# Editing a minibinder against bacterial dimethylargininase

The target, bacterial dimethylargininase or one domain of it: MASNFTHAIVRKPSRSVIDGLTGSPELGKPDYKLALEQHDNYTEALKQAGVEVTILPALEEYPDSVFVEDTAVITPKGVVSDLPGTTSRHDEAKLMLPTLREFFDESQIKQITEPGTLEGGDVMMVDDHYYVGRSKRTNDEGFRQFTAFLADWGMTTEQVPVEHILHLKTGGTYVEDGNLLVSGEFKTASAYRRGQFKNIFEVPDEEAYGADCVRINDKIIMAAGYPQVEAQLKAWGYDIIAVEMSEFRKIDGSITCLSLRW

The starting 85-residue binder: MDKERLKKLIKSMMEEEKDFLEEGDFEEIKRLLKEVEEKGVNKKVLKRLIEISKKYMEISEDNDIDRFFEALAFYSLFKRFKRRL

Predicted starting complex, target first:
Amino acid sequence: MASNFTHAIVRKPSRSVIDGLTGSPELGKPDYKLALEQHDNYTEALKQAGVEVTILPALEEYPDSVFVEDTAVITPKGVVSDLPGTTSRHDEAKLMLPTLREFFDESQIKQITEPGTLEGGDVMMVDDHYYVGRSKRTNDEGFRQFTAFLADWGMTTEQVPVEHILHLKTGGTYVEDGNLLVSGEFKTASAYRRGQFKNIFEVPDEEAYGADCVRINDKIIMAAGYPQVEAQLKAWGYDIIAVEMSEFRKIDGSITCLSLRW
Amino acid sequence: MDKERLKKLIKSMMEEEKDFLEEGDFEEIKRLLKEVEEKGVNKKVLKRLIEISKKYMEISEDNDIDRFFEALAFYSLFKRFKRRL
């Protein structure tokens, strides 16, 4: 039986979401009303999967604040409060600390400090082993600090180069029981090819956006519109909750980016 | 299935770290691989692989961050493998 998640934290999109950071400006700006609807449906998907959801109010000063994943990494032993790779989000990440303190003792909360950077989108949990992207958003010093914190908790880490996309988890998802989805540059990542995974599904390039999904207990929440990814996840035995993600895709957001989970 | 997974992990270490490993350590890892091929998975082999990986973490920690992270990855993977036996 896989480990169960019981809680999630989400934050409502701000009206300023239309100004979110993007590497794909050709997709256009988000429609706030539709982003809010999609976020509500994502939140209901979390509840349907069986977790208690804490819904934080929008932060209008922070266009990307809906992407709470980038503010922290939650582990079974404690929380690492992130320091985002973009300076515009530094103060935003600190605003998550009061909420984290409602769920975790101070001794369980560690903080990444300058000159280290770390964004949770670069951190893929595989049981007690954590893959960390070496990216424009997460640097070597951030990885070193994260590794030290996890070592104190009896957990291990490993670095994976990220050359072409934003975050490690943009290009893949560890589901459960040695089952891994990979897309794009991670199809050939040597870090994933050492015999440690039971099955690696290479997501077709036309469905690459669908590689970022989240397992909550016996359910998987994924972006709607990726039938080959959906078919593979069903073949692994999961019930699928598909949600529309179009407005978050416009600002480089995917399924895992919208919540913190434990 | 564990035998084949451990063989692949050992082979990955040999390939990825061959230019970093001292000749004596590389030859010892070859002997450990052969022992897994012939006798299967055992904790004594994993203990030795963990010790070798730790040596290379310590050698590189302050002078070659890329080599340190590579050694750390194998150290971690062998420890997890042994823990799950």

Binder helix 4 lies across target strands bearing His129, Arg134 and Thr156 to Gln159, reaching helical Asp140 and Phe143 at one end and an acidic loop, Asp127 and Asp128, at the other. Binder helix 1 meets the target loop around Arg194. All edits are to the binder, and residues numbered above 85 are always the target's.

The structures and outcomes here are computed, so every verdict on binding is a prediction rather than a measurement.

## Aspartate 66 to glutamine, alanine 73 to lysine, serine 76 to valine

Asp66 starts out salt-bridged to Arg134, with Ala73 against Glu158 and Ser76 against Thr156. With all three replaced, the modelled interaction gets much weaker. The mutant cannot be placed reliably; a lost charge pair or crowding against the strands could be responsible.

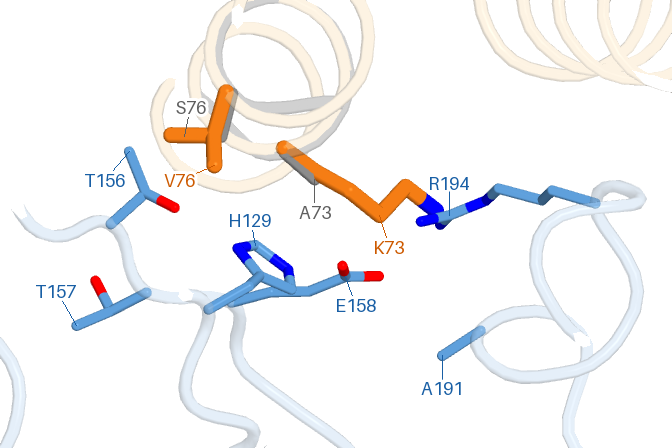
Serine 76 to valine and alanine 73 to lysine, overlaid on the earlier pose near Thr156 and Glu158, with old side chains gray, new ones orange and target residues blue. In every panel, a dashed line is a polar contact in that particular model; the discussion ignores those that don't recur across predictions.

## Aspartate 66 to glutamate, phenylalanine 69 to tyrosine, serine 76 to tyrosine

This mutant enlarges the partners of Arg134 and Thr156, along with Phe69, which rests on Asp140, Phe143 and Gln159. It underperforms badly in silico. No dependable pose emerges although the charge is preserved, which hints at excess bulk without singling out an edit.

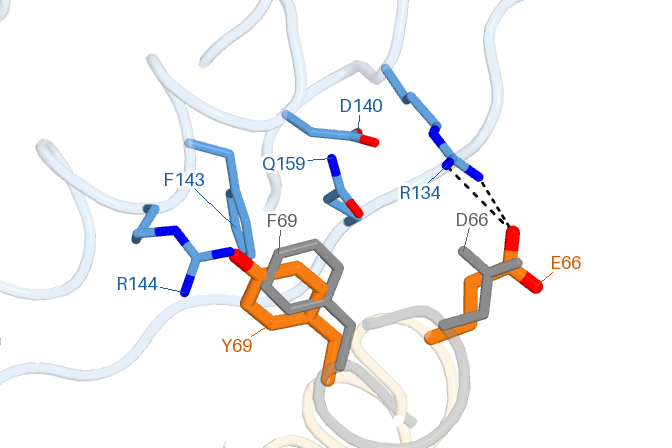
Phenylalanine 69 to tyrosine and aspartate 66 to glutamate, near Arg134, Asp140 and Phe143.

## Phenylalanine 69 to isoleucine

Now only the ring against Asp140, Phe143 and Gln159 changes. The edit is predicted to be strongly deleterious, leaving the binder's placement uncertain. Isoleucine is also hydrophobic, so the ring's flat shape and reach probably matter.

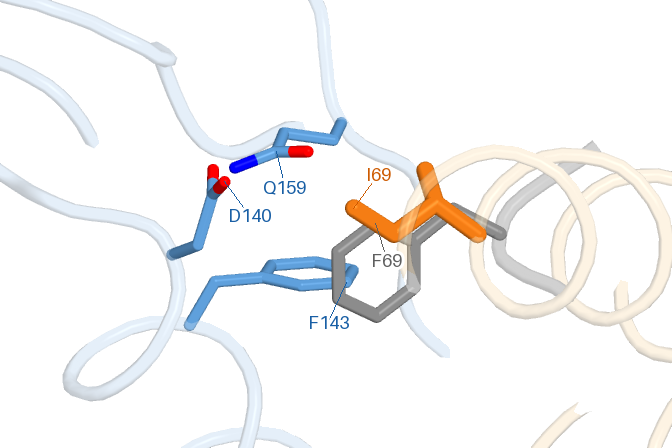
Phenylalanine 69 to isoleucine, beside Asp140, Phe143 and Gln159.

## Arginine 84 to asparagine

Arg84, at the end of helix 4, has no consistent target contact at this stage. Replacing it is predicted to be neutral. Asparagine finds no partner either, and the starting sequence remains the working design.

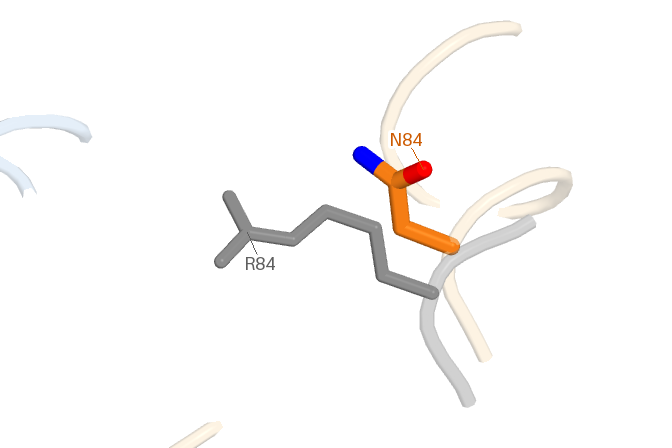
Arginine 84 to asparagine, with no target residue close enough to show.

## Leucine 9 to methionine

Leu9 in helix 1 leans on Arg194. With methionine, the modelled interaction gets stronger, and this becomes the working design. Met9 lies against Qln196's position in the same loop, perhaps because its flexible chain reaches farther. The gain comes despite binder Arg80 losing its salt bridge to Asp127.

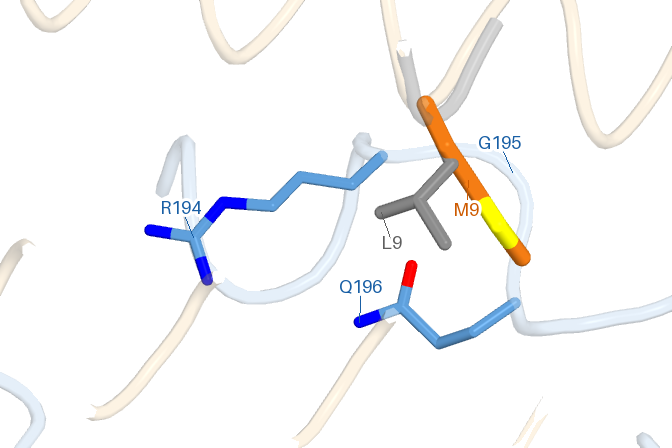
Leucine 9 to methionine, by Arg194, Gly195 and Gln196.

## Serine 12 to glutamate, serine 76 to glutamate, leucine 77 to arginine

In the working design, Ser12 and Leu77 touch Arg194, while Ser76 touches Thr156. The mutant underperforms by a wide margin in silico and has no trustworthy pose. Long, charged side chains may be hard to bury here, though their separate effects are unknown.

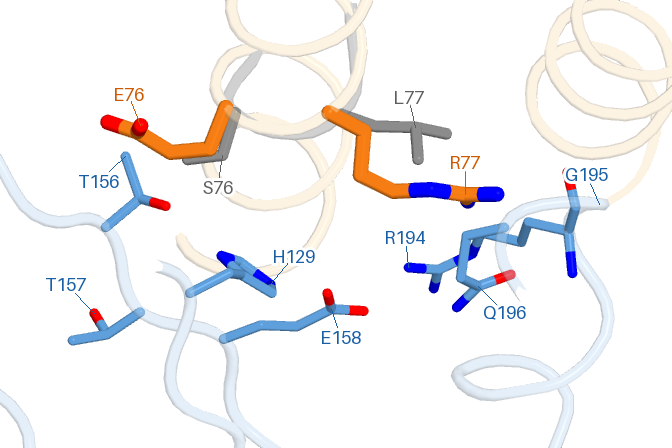
Leucine 77 to arginine and serine 76 to glutamate, overlaid on the earlier pose near His129, Thr156 and Arg194.

## Arginine 5 to serine, lysine 8 to tryptophan, methionine 9 to serine

Arg5 only grazes Arg194 and Gly195, Lys8 rests on both, and Met9 meets Gln196. Together the edits are predicted to be deleterious. Ser5, Trp8 and Ser9 hydrogen-bond to the backbone of Gly195, Arg193 and Arg194 respectively, and Trp8 also lies against Arg194. Those bonds compete with water and may not repay the lost methionine packing.

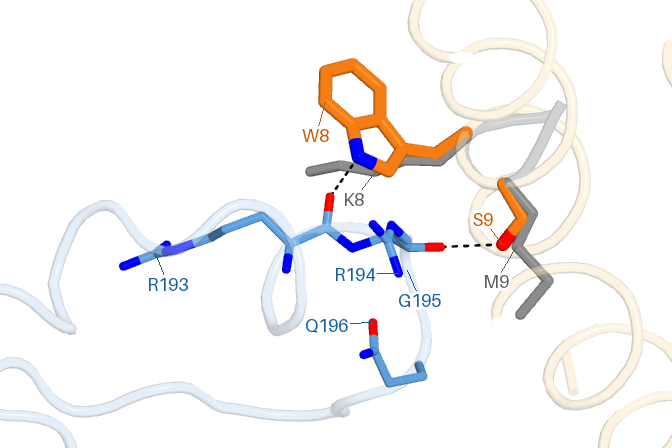
Lysine 8 to tryptophan and methionine 9 to serine, along Arg193 to Gln196.

## Alanine 73 to aspartate

The methyl group of Ala73 sits against Glu158. This edit makes the modelled interaction far weaker, with no settled pose. Pressing one carboxylate against another likely causes both repulsion and crowding.

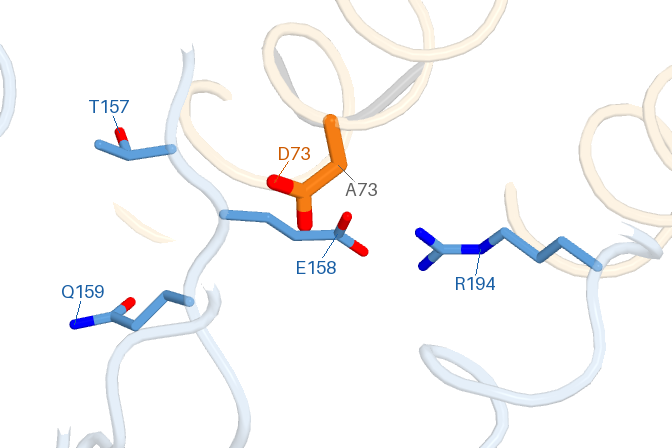
Alanine 73 to aspartate, overlaid on the earlier pose near Glu158 and Arg194.

## Arginine 5 to asparagine, alanine 73 to valine

Here the neighbor of Glu158 stays uncharged, while Arg5, which skims Arg194 and Gly195, is shortened. The pair is predicted to be highly deleterious, and the binding geometry is unresolved. Tight space at position 73 would fit all its variants, but Asn5 may contribute.

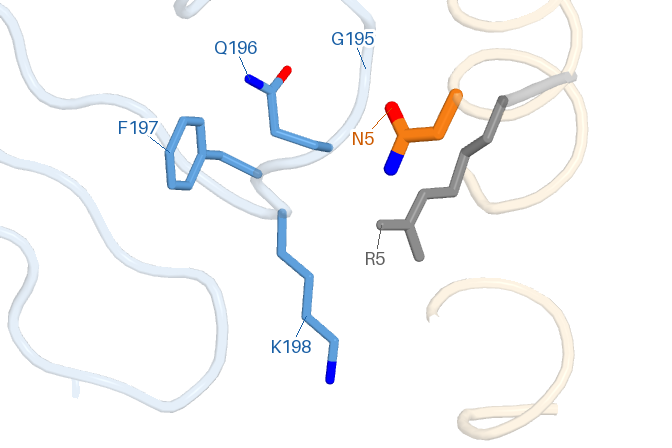
Arginine 5 to asparagine, near Gly195, Gln196 and Lys198.

## Methionine 9 to leucine, arginine 80 to tyrosine, phenylalanine 81 to tryptophan

Met9 touches Gln196, Arg80 pairs with Asp128 and leans on His129, and Phe81 has no regular target partner. This mutant outperforms the working design in silico, so all three edits carry forward.

Tyr80 hydrogen-bonds to Asp127 and lies against it and His129. The restored Leu9 meets Arg194, adding a hydrogen bond between their backbones, while Trp81 stays off the interface. Elsewhere, Arg5 settles against Gly195, Ser76 bonds to the Thr157 backbone, and Leu77 shifts from Arg194 to His129. Tyrosine's ring and hydroxyl plausibly suit this patch, but no mutant isolates their effect.

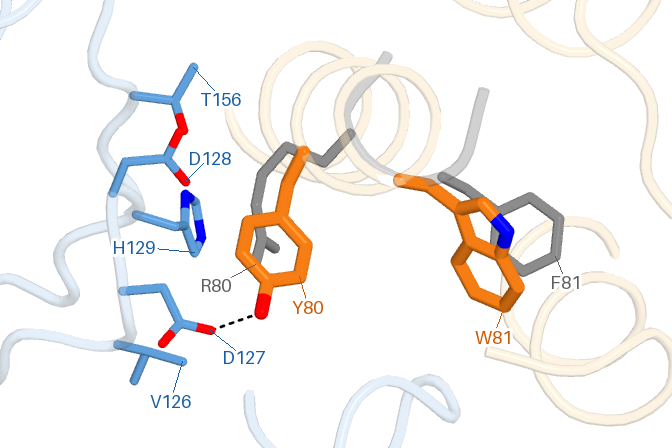
Arginine 80 to tyrosine and phenylalanine 81 to tryptophan, with Asp127, Asp128 and His129.

## Lysine 8 to glutamate

Lys8 lies along Arg194 and Gly195. Reversing its charge leaves the modelled interaction about the same, and the edit is not kept. Glu8 makes the same contacts, while Arg5 gains one with Lys198. Packing seems to matter more than charge here.

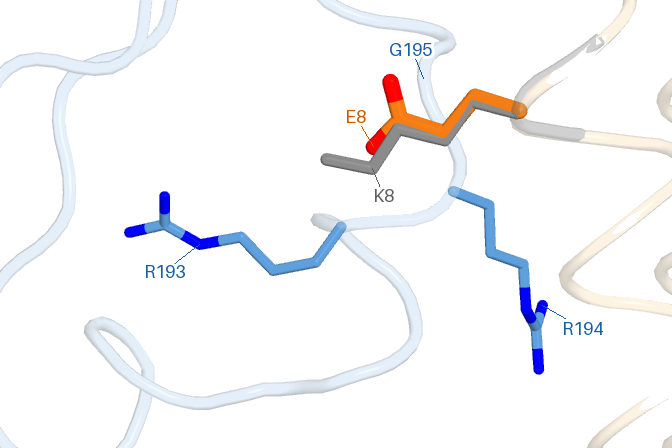
Lysine 8 to glutamate, beside Arg193, Arg194 and Gly195.

## Serine 76 to tyrosine, arginine 83 to asparagine

Ser76 touches Thr156 and bonds to the Thr157 backbone; Arg83 salt-bridges Asp128 and hydrogen-bonds to Thr156. In silico, the mutant underperforms severely, with no convincing placement. Tyrosine may not fit, asparagine may fall short of Asp128, or both.

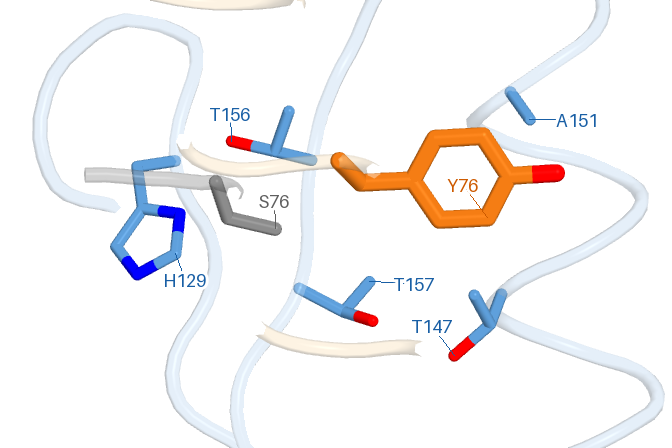
Serine 76 to tyrosine, near His129, Thr156 and Thr157.

## Lysine 11 to glutamate, glutamate 17 to methionine

Neither of these helix 1 residues touches the target consistently. The edits are predicted to be beneficial, and both join the working design. Glu11 and Met17 also lack stable target partners, so the contacts do not explain the gain.

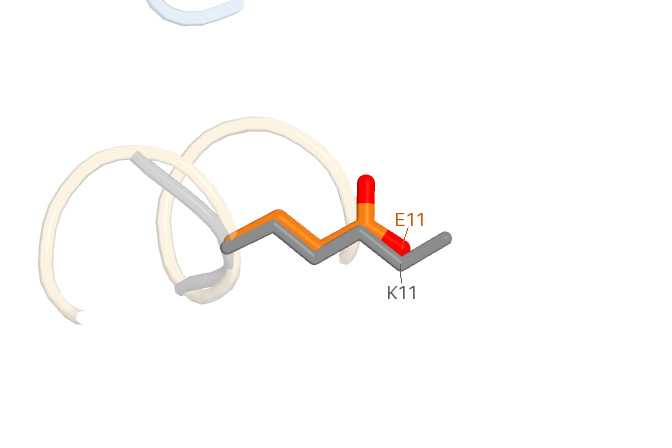
Lysine 11 to glutamate, with no target residue near enough to draw.

## Serine 76 to threonine

This edit adds just a methyl group to the residue contacting Thr156 and the Thr157 backbone. The modelled interaction gets much weaker, and the pose becomes unreliable. Since the hydroxyl remains, lack of room is the likely cause, consistent with every larger residue tried here.

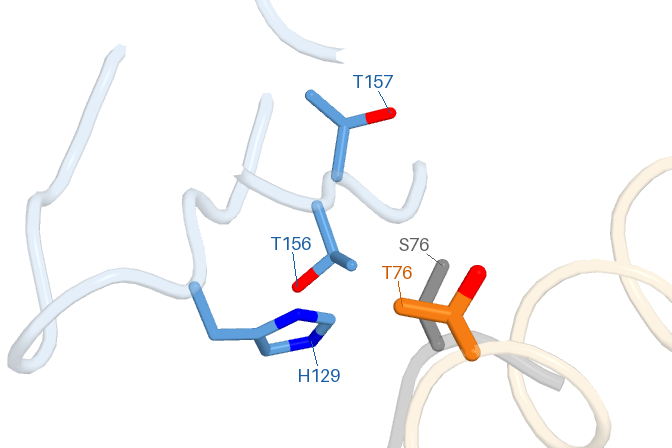
Serine 76 to threonine, beside His129, Thr156 and Thr157.

## Leucine 9 to glutamine, glutamate 16 to lysine, phenylalanine 74 to valine

All three original residues engage Arg194: Leu9 through packing and a backbone hydrogen bond, Glu16 through a salt bridge, and Phe74 through packing. The combination is predicted to be very deleterious and yields no credible pose. Lysine probably repels the arginine while the other edits thin its nonpolar surroundings, though their shares cannot be separated.

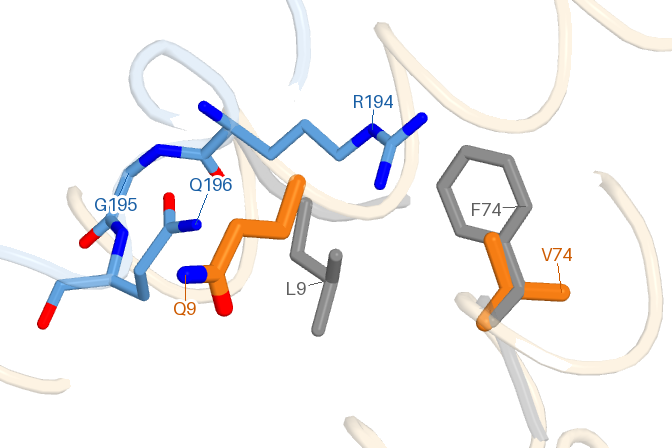
Leucine 9 to glutamine and phenylalanine 74 to valine, overlaid on the earlier pose near Arg194, Gly195 and Gln196.

## The resulting design

The best design, which far outperforms the start in silico: MDKERLKKLIESMMEEMKDFLEEGDFEEIKRLLKEVEEKGVNKKVLKRLIEISKKYMEISEDNDIDRFFEALAFYSLFKYWKRRL

It carries lysine 11 to glutamate, glutamate 17 to methionine, arginine 80 to tyrosine and phenylalanine 81 to tryptophan, with position 9 back to leucine. In its confidently modelled interface, Arg84 now salt-bridges Asp127 and Asp128.

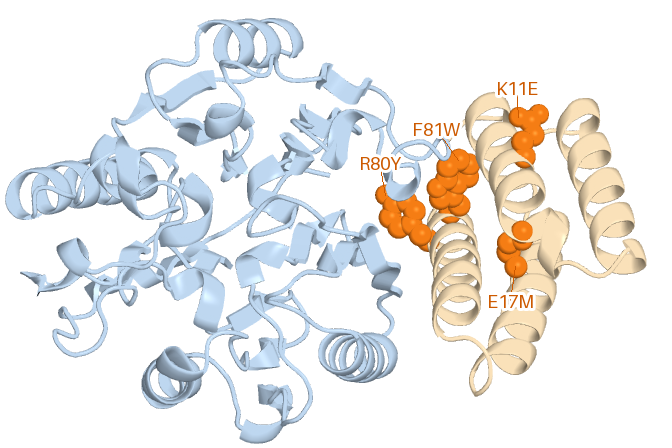
The final complex, with the target pale blue, the binder pale orange and side chains that differ from the start as orange spheres.

## What this target wants

On helix 4, the predictions favor phenylalanine at 69 against Phe143, and small residues facing the strands: alanine at 73 and serine at 76. The best design also pairs Asp66 with Arg134, Tyr80 with Asp127 and His129, and Arg83 with Asp128, although those positions were only edited in combination.

Around Arg194, the predictions favor keeping hydrophobic residues at 9 and 74 and an acid at 16, again largely on combined evidence. Position 8 tolerates either charge. Above all, they argue against removing the ring at 69, putting an acid at 73, or adding even a methyl group at 76.